Side-chain changes in a nanobody against an alpha/beta hydrolase

A tryptophan sits in a loop of the target, an alpha/beta hydrolase, where all three binding loops of the starting nanobody meet it. Every structure and outcome described here is a computed prediction, untested by experiment.

Target sequence: MKAKRTKINDIPAIIAGEPSDKAFLYIHGKMGYKEEAYNFAQYACPQGYQVIAIDLPEHGDRKNSKEKLLPWMAAPEIKRTYELLSERYSSISVCAVSIGTWFSMLALQDKKIDKAMFISPIVDMEKLICTMMEWAGVTEEELAERIKIPTDFGETLNWNYLSWVRKNPYKWDKPTDIIYGGKDNMTPRETIERFSKSCATTLTVMEKGEHWFHTPEQMKVLNRWMKANVQE

Starting nanobody: QVQLQESGGGLVQAGGSLRLSCAASGNTDRIGFMGWYRQAPGKEREFVAGIYWFLPNYADSVKGRFTISRDNAKNTVYLQMNSLKPEDTAVYYCAAVDRATGEQYWGQGTQVTVSS

Predicted structure:
Amino acid sequence: MKAKRTKINDIPAIIAGEPSDKAFLYIHGKMGYKEEAYNFAQYACPQGYQVIAIDLPEHGDRKNSKEKLLPWMAAPEIKRTYELLSERYSSISVCAVSIGTWFSMLALQDKKIDKAMFISPIVDMEKLICTMMEWAGVTEEELAERIKIPTDFGETLNWNYLSWVRKNPYKWDKPTDIIYGGKDNMTPRETIERFSKSCATTLTVMEKGEHWFHTPEQMKVLNRWMKANVQE
Amino acid sequence: QVQLQESGGGLVQAGGSLRLSCAASGNTDRIGFMGWYRQAPGKEREFVAGIYWFLPNYADSVKGRFTISRDNAKNTVYLQMNSLKPEDTAVYYCAAVDRATGEQYWGQGTQVTVSS
């Protein structure tokens, strides 16, 4: 499979596949990077897509950047990337992972997207942050006073982030295929089921799957789902 | 490309505590998961505890007794093992997984022995 390293609006990117007027924009999740899109591209490119993937702030070739992975940084970058791609491709679809799904929905809710493929999506970021606060033993009052509180699990709780999430709801009505691990502890099952009741949404559950599909068995299921859902 | 170094194993009486550490070095910015597996003699390697992003997961046999934590600045995970039982006796392996490729990296292992 042919692939090129490039920059899109100064953002490190890869483009995989032969020239086409159909594109998948690939948005990685937390602790990810653009090259993970090659796994997806092995299924999407034979179906006539190019796959375009970018590095989000703090990730991949931006690991030493001063820019932080924040929704008011990531979502505008995704939106500008889409706008550039819309000048070159007649069909744009999105494949996104974990927090990348939330950023993509924020960025693309008002754009033409032929389809979305979401892997372990984050659909209620306020609930997720509140879960992190409970795990860290941090009250909302404490976070509001201190603004930033480091945790024992490697994340820093951020009051401005939580406040932004509450002020920035989204609506998602695009055709969407979802794969969800039944043991996912970041998005409760009832939460994803409520989200998937939207029109044109399908939900595939691997009952023993985790939030991050990584074991050989989990990857087999994920890859089968990718292959099945890029076919149209 | 990623090397894992475990420390903190040893011999302890039942009911005691130990703290394991695993430091990752090399191309650590691609590591999405870090965790612990264990293997008792004559048994298969089994999952103990792991952390992806911020969420810990535990095997049922260790819930409430073991606590995993992560220091991203040091690329290190810790396993605090309390209320140890003879059944916890095993070689404990640190594991890390590359987010892009799914490639697994393993430490050399550290022996934990719980007597009586």
């Amino acid at each position: 499979m042919k692939a090129k390293r490039t920059k899109i609006n100064d953002i490190p990117a890869i483009i995989a596949g032969e020239p086409s007027d159909k594109a998948f924009l690939y948005i990685h999740g937390k602790m990810g990077y653009k090259e993970e899109a090659y796994n997806f591209a092995q299924y999407a490119c034979p179906q006539g897509y190019q796959v375009i993937a970018i590095d989000l702030p703090e990730h991949g070739d931006r690991k030493n950047s001063k820019e932080k992975l924040l929704p008011w940084m990531a979502a505008p970058e995704i939106k500008r990337t889409y706008e550039l791609l819309s000048e070159r491709y007649s069909s744009i679809s999105v494949c996104a992972v974990s927090i990348g799904t939330w950023f993509s929905m924020l960025a693309l809710q008002d754009k033409k997207i032929d389809k979305a493929m979401f892997i372990s999506p984050i659909v209620d970021m306020e609930k997720l942050i509140c879960t992190m606060m409970e795990w860290a033993g941090v009250t909302e009052e404490e976070l509001a006073e201190r603004i930033k509180i480091p945790t024992d699990f490697g994340e820093t709780l951020n009051w401005n982030y939580l406040s932004w999430v509450r002020k920035n709801p989204y609506k998602w009505d695009k055709p969407t295929d979802i794969i969800y691990g039944g043991k996912d502890n970041m998005t409760p099952r009832e939460t994803i089921e409520r989200f998937s009741k939207s029109c044109a949404t399908t939900l595939t559950v691997m009952e023993k799957g985790e939030h991050w599909f990584h074991t050989p068995e989990q990857m087999k299921v994920l890859n089968r789902w990718m292959k099945a859902n890029v076919q149209e | 490309q990623v090397q894992l170094q475990e420390s903190g194993g040893g011999l302890v009486q039942a009911g005691g505590s130990l703290r394991l550490s695993c430091a990752a070095s090399g191309n650590t910015d691609r590591i999405g998961f870090m965790g612990w597996y264990r293997q008792a003699p004559g048994k298969e390697r089994e999952f103990v505890a792991g952390i992806y992003w911020f969420l810990p997961n535990y095997a049922d046999s260790v819930k409430g007794r073991f606590t995993i934590s992560r220091d991203n600045a040091k690329n290190t995970v810790y396993l605090q093992m309390n209320s140890l039982k003879p059944e916890d006796t095993a070689v404990y392996y640190c594991a890390a997984v590359d987010r892009a490729t799914g490639e697994q990296y393993w430490g050399q292992g550290t022996q934990v022995t719980v007597s009586s």

Numbering runs sequentially along each chain and follows no antibody scheme. That tryptophan is the target's Trp212, touched by the binder's Phe33 in CDR1, Tyr52 in CDR2, and Val97 and Arg99 in CDR3. CDR2 also reaches a hydrophobic patch around the target's Met132, Trp135 and Met186. Each mutant is compared with the current lead, which at first is the starting nanobody.

1. What happens with serine in place of Arg99 in the binder's CDR3? The mutant ranks about the same, and arginine stays. Arginine forms a salt bridge with the target's Glu36, hydrogen-bonds to the Lys30 backbone and lies against Met31, Gly32 and Trp212. Serine touches only Met31 and bonds to its backbone, so the longer reach seems to add little.

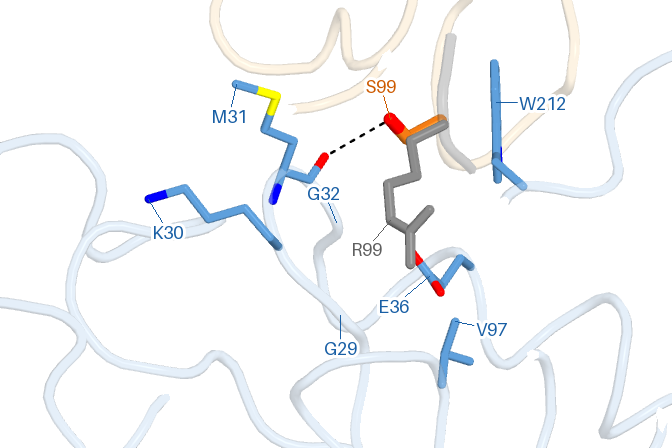
Serine (orange) in place of the binder's Arg99 (gray), with target residues including Lys30, Met31, Glu36 and Trp212 in blue. Here and below, any dashes link polar atoms that lie close in one sampled model; a bond that most other predictions lack is treated as absent in the text.

2. How does alanine fare in place of Leu55 in CDR2? It ranks better and becomes the current lead. Leucine touches the target's Trp135, Asn185 and Met186, and alanine still reaches Trp135 and Met186, while the binder's Phe54 loses contact with the target's Glu155. A methyl group may fit this spot more easily, although the contacts alone do not explain the gain.

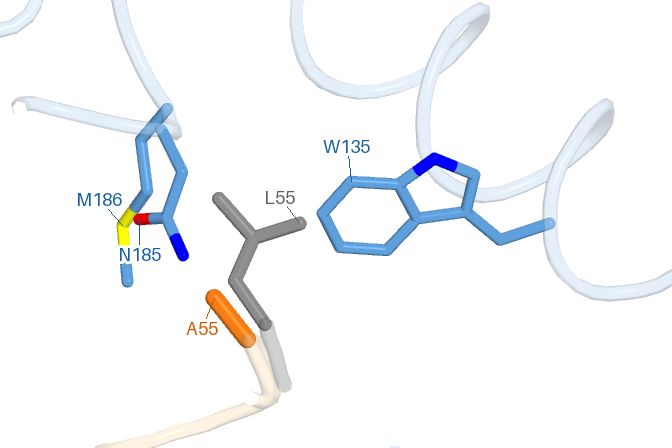
Alanine in place of Leu55, beside the target's Trp135, Asn185 and Met186.

3. What does leucine do in place of Phe33 in CDR1? This mutant ranks better, and the change joins Ala55 in the current lead. Both side chains rest against the target's Trp212, so that contact needs no aromatic ring. Elsewhere, the binder's Arg99 gains a hydrogen bond to the target's Met31 backbone and its Phe54 regains the target's Glu155, while its Arg30 loses a bond to the target's Tyr33. The smaller residue perhaps lets the loops settle more comfortably.

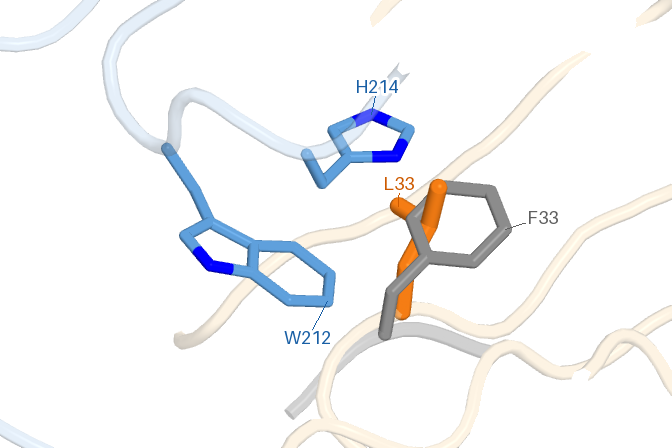
Leucine in place of Phe33, with the target's Trp212 and His214.

4. What follows from leucine in place of Tyr52 in CDR2? The design ranks worse, so tyrosine is kept. Tyrosine hydrogen-bonds to the backbone of the target's Lys30 and touches Met31, Met186, His211 and Trp212. Leucine holds the last three but is shorter and has no hydroxyl, and losing Lys30 and Met31 is the likely cost.

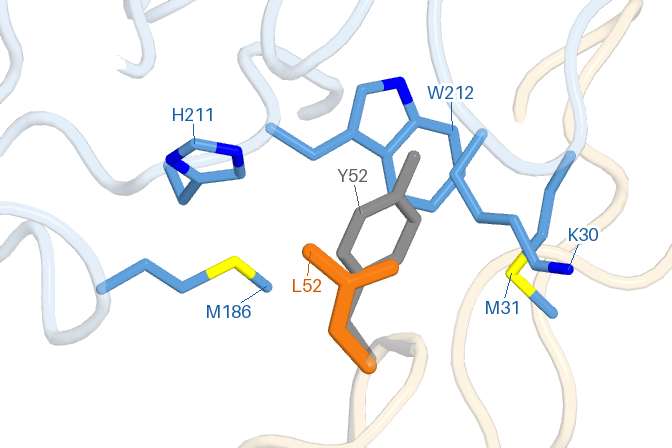
Leucine in place of Tyr52, among the target's Lys30, Met31, Met186, His211 and Trp212.

5. With Leu33 and Ala55 now in the binder, how does serine do in place of Arg99? The ranking hardly moves, and the current lead stands. Serine keeps the hydrogen bond to the target's Met31 backbone but gives up arginine's packing and its salt bridge with Glu36. A new bond from the binder's Asp98 to the target's Tyr33 may offset part of that loss.

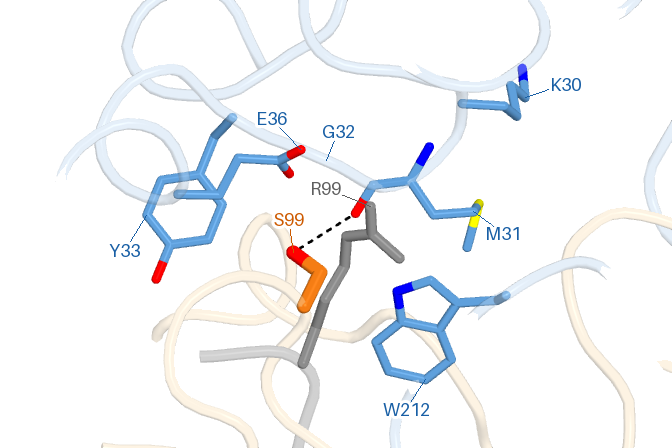
Serine in place of Arg99, near the target's Met31, Tyr33, Glu36 and Trp212.

6. What about tryptophan in place of the binder's Tyr52? It ranks worse and is set aside. The larger ring still meets the target's Met186, His211 and Trp212, but it misses Met31 and the bond to the Lys30 backbone, just as leucine does. Being aromatic is apparently not enough here.

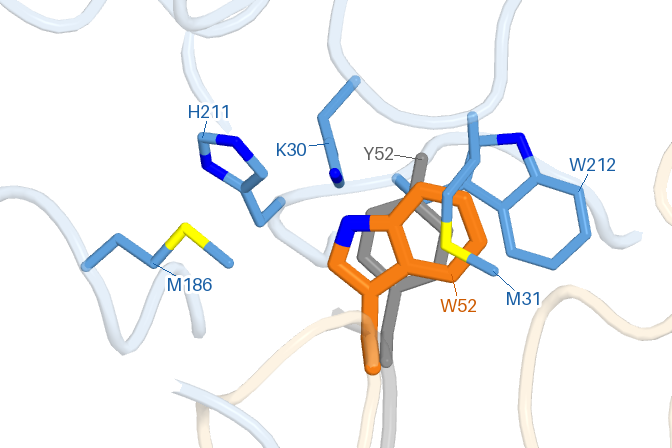
Tryptophan in place of Tyr52, with the target's Lys30, Met31, Met186, His211 and Trp212.

7. How does CDR1 respond to glutamine in place of Gly32? The mutant ranks worse, and glycine remains. Glycine only grazes the target's Met31 and Trp212, whereas glutamine lies against both. However, the binder's Leu33 loses the target's Trp212 and the binder's Tyr52 loses the target's Met31, which suggests that the new side chain displaces its neighbours.

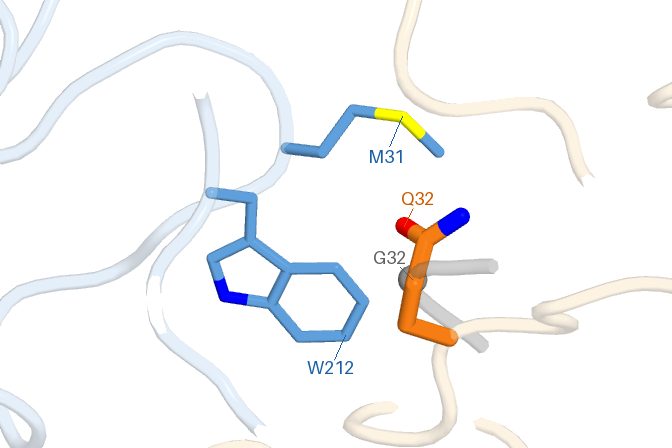
Glutamine in place of Gly32, beside the target's Met31 and Trp212.

8. Where does alanine in place of Tyr52 leave the binder? It ranks far worse, and the change is dropped. Of tyrosine's partners on the target, alanine reaches only Trp212, and the binder's Arg99 also loses its bond to the target's Met31 backbone. A few contacts appear elsewhere, but removing both ring and hydroxyl probably leaves a hollow that they cannot make up for.

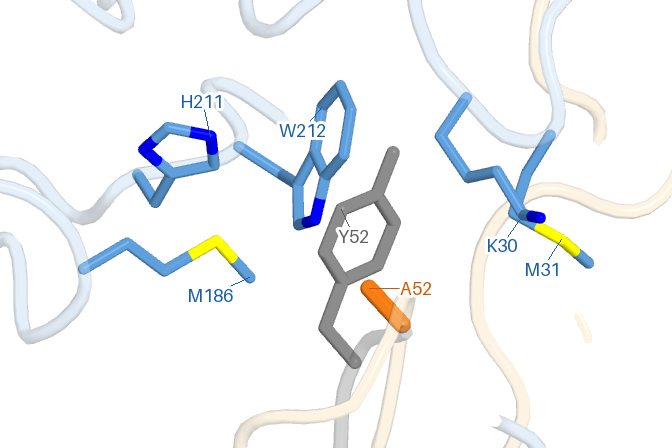
Alanine in place of Tyr52, among the target's Lys30, Met31, Met186, His211 and Trp212.

9. What comes of arginine in place of Gly102 in CDR3? The mutant ranks better and takes over as the current lead, keeping Leu33 and Ala55. Glycine has no lasting contact with the target. Arginine lies along the target's Trp212, His214 and Met219 and hydrogen-bonds to the Phe213 backbone. A long, flexible side chain with a charged tip plausibly suits this mix of rings and polar backbone.

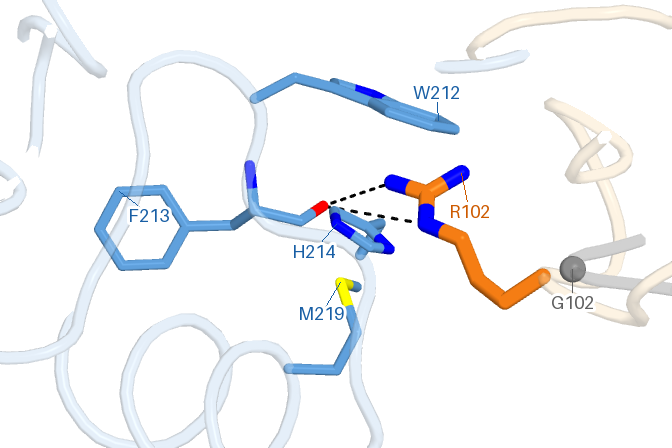
Arginine in place of Gly102, with the target's Trp212, Phe213, His214 and Met219.

10. What is the effect of aspartate in place of Trp53 in CDR2? The result ranks far worse, so tryptophan stays. Its indole touches the target's Lys30, Ile99, Ile122, Glu155 and Met186, with a hydrogen bond to Glu155. Aspartate keeps only Met186, and the binder's Tyr52 loses its bond to the target's Lys30. Lost packing and a negative charge near a glutamate could both contribute.

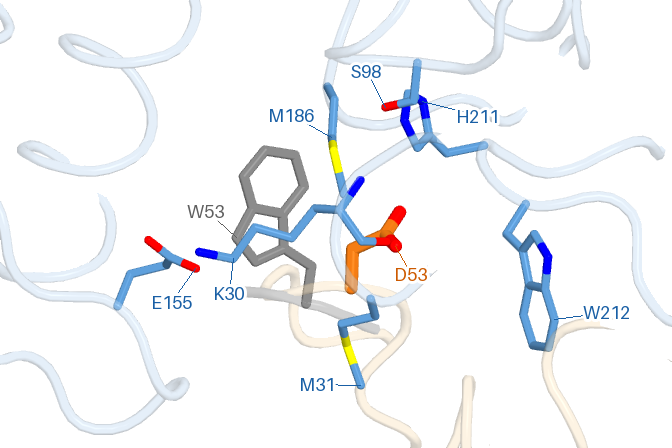
Aspartate in place of Trp53, near the target's Lys30, Ser98, Glu155 and Met186.

11. How does valine serve in place of Phe54 in CDR2? It ranks worse and is not carried forward. Phenylalanine spans the target's Leu128, Met132, Trp135, Phe153, Glu155 and Met186, and valine reaches all but Leu128. Though still hydrophobic, it presumably fills this largely nonpolar patch less completely.

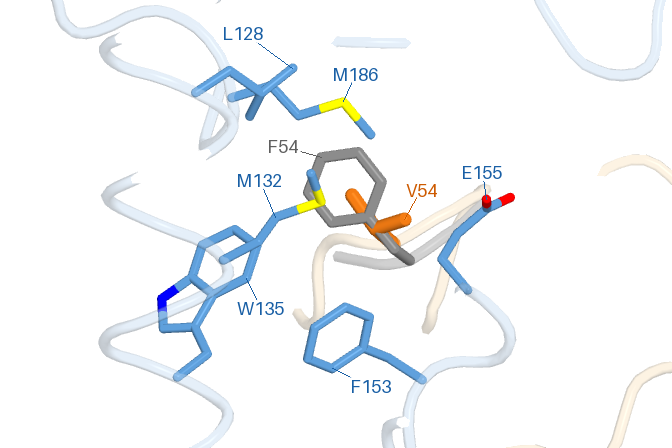
Valine in place of Phe54, among the target's Leu128, Met132, Trp135 and Phe153.

12. And threonine in place of the binder's Arg99? The two designs rank about level, leaving the current lead as it is. Threonine preserves the bond to the target's Met31 backbone and the packing against Met31, Gly32, Tyr33 and Trp212. At this position only the salt bridge with Glu36 goes, and it again looks dispensable.

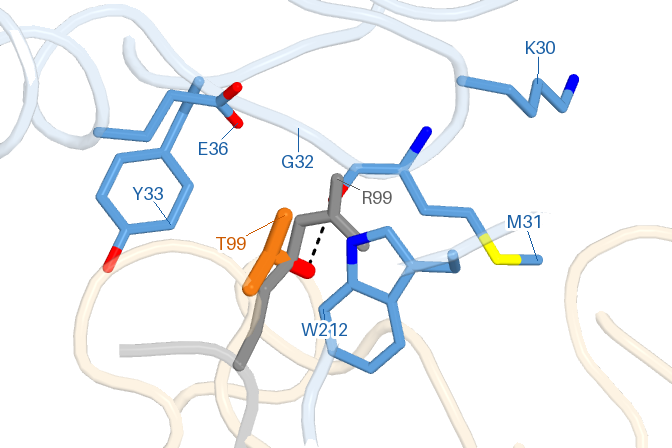
Threonine in place of Arg99, with the target's Met31, Gly32, Tyr33, Glu36 and Trp212.

13. What does methionine bring in place of the binder's Tyr52? The mutant ranks worse, and tyrosine is retained. Methionine touches only the target's Trp212. The binder's Arg99 shifts its hydrogen bond from the target's Met31 to the Lys30 backbone, but this seems no substitute for a residue that both bonds there and packs around the site.

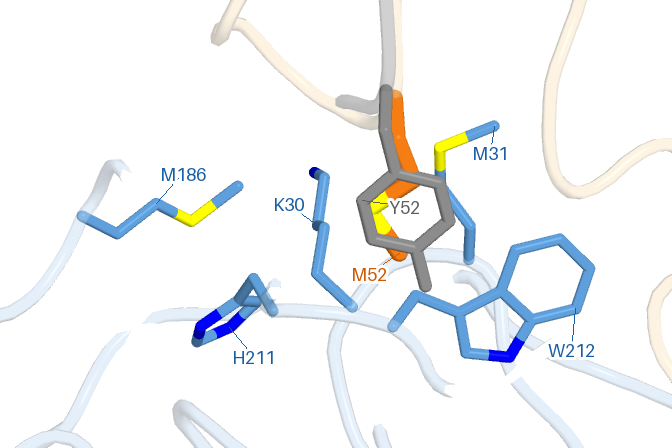
Methionine in place of Tyr52, near the target's Lys30, Met31, Met186, His211 and Trp212.

14. How does the binder do with tyrosine in place of Arg99? Its rank is essentially unchanged, and arginine carries on. The ring covers the target's Met31, Gly32, Tyr33 and Trp212 as arginine does, with a hydrogen bond to Glu36 instead of the salt bridge and no bond to Met31. Side chains of very different size appear acceptable here.

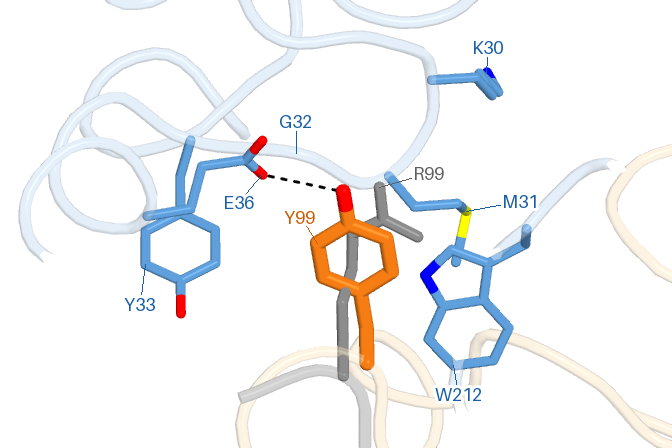
Tyrosine in place of Arg99, beside the target's Met31, Gly32, Tyr33, Glu36 and Trp212.

15. What happens with threonine in place of the binder's Phe54? This design ranks far worse and is discarded. Threonine keeps the target's Met132, Phe153 and Glu155 but loses Leu128, Trp135 and Met186, and the binder's Pro56 also parts from Trp135. Since threonine is about the size of valine, the steeper fall suggests that a hydroxyl is poorly suited to this patch.

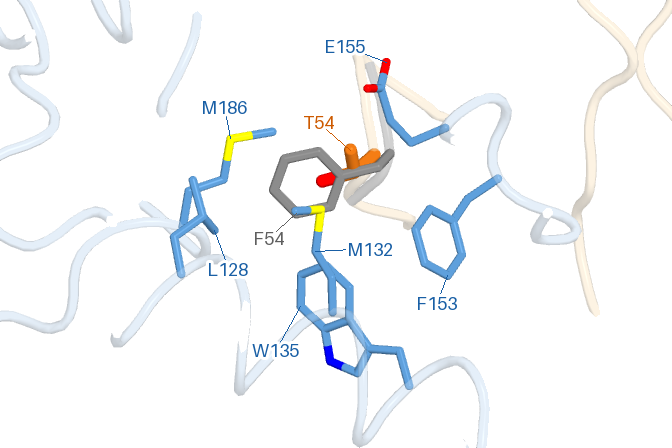
Threonine in place of Phe54, with the target's Leu128, Met132, Trp135, Phe153 and Met186.

16. What of proline in place of Asn57 in CDR2? It ranks far worse, so asparagine stays. Either residue merely brushes the target's Asn185, and their own contacts do not explain the drop. Among other shifts, the binder's Pro56 loses its backbone hydrogen bond to Asn185, hinting that two consecutive prolines force the loop into a less suitable shape.

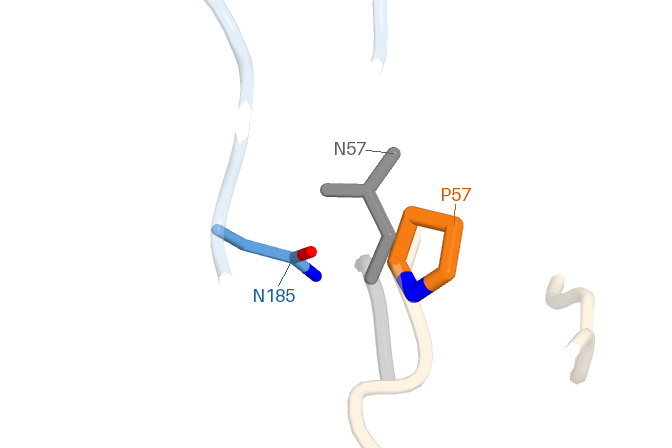
Proline in place of Asn57, beside the target's Asn185.

17. How does tryptophan fare in place of Arg102 in CDR3? The mutant ranks far worse, and arginine is kept. Tryptophan retains the target's Trp212, His214 and Met219 and the bond to the Phe213 backbone, and even adds Asn39, so its contacts leave the fall unexplained. The lost charge or the rigid bulk may matter, as may shifts elsewhere, such as the binder's Arg99 losing its bond to the target's Met31.

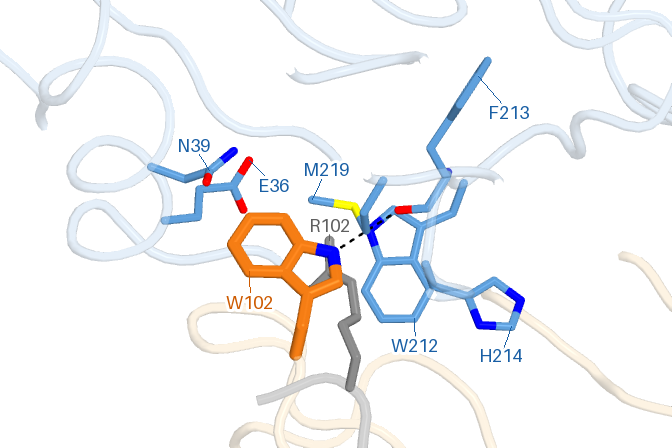
Tryptophan in place of Arg102, with the target's Asn39, Trp212, Phe213, His214 and Met219.

The best design overall is mutant 9, which ranks far better than the start. It carries leucine in place of Phe33, alanine in place of Leu55 and arginine in place of Gly102.

Final nanobody: QVQLQESGGGLVQAGGSLRLSCAASGNTDRIGLMGWYRQAPGKEREFVAGIYWFAPNYADSVKGRFTISRDNAKNTVYLQMNSLKPEDTAVYYCAAVDRATREQYWGQGTQVTVSS

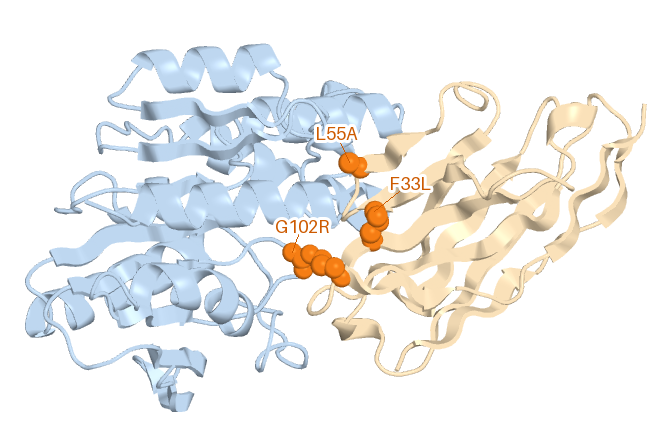
The whole final complex, with the target in pale blue, the binder in pale orange and the side chains that differ from the start as orange spheres.

What, then, does this target want from a binder? The predictions favor three aromatic residues in CDR2 at the heart of the interface. Position 52 calls for tyrosine, the only residue tried there that bonds to the target's Lys30 backbone. Position 53 suits tryptophan, which packs broadly and bonds to the target's Glu155, and position 54 suits phenylalanine, which covers the patch around the target's Met132 and Trp135. The binder's framework residues Ser69, Arg70 and Asn72 add contacts along the target's Asp152 to Gly154, though no mutant tests them.

Around that core, the predictions favor alanine at binder position 55, leucine at 33 against the target's Trp212, and a flexible, charged arginine at 102. Position 99 is tolerant, with serine, threonine and tyrosine all ranking near arginine despite its salt bridge. They weigh against shrinking the aromatic core, above all to alanine or a small polar residue, and against glutamine at 32, proline at 57 and tryptophan at 102. On this surface, an added contact is no assurance of better predicted binding.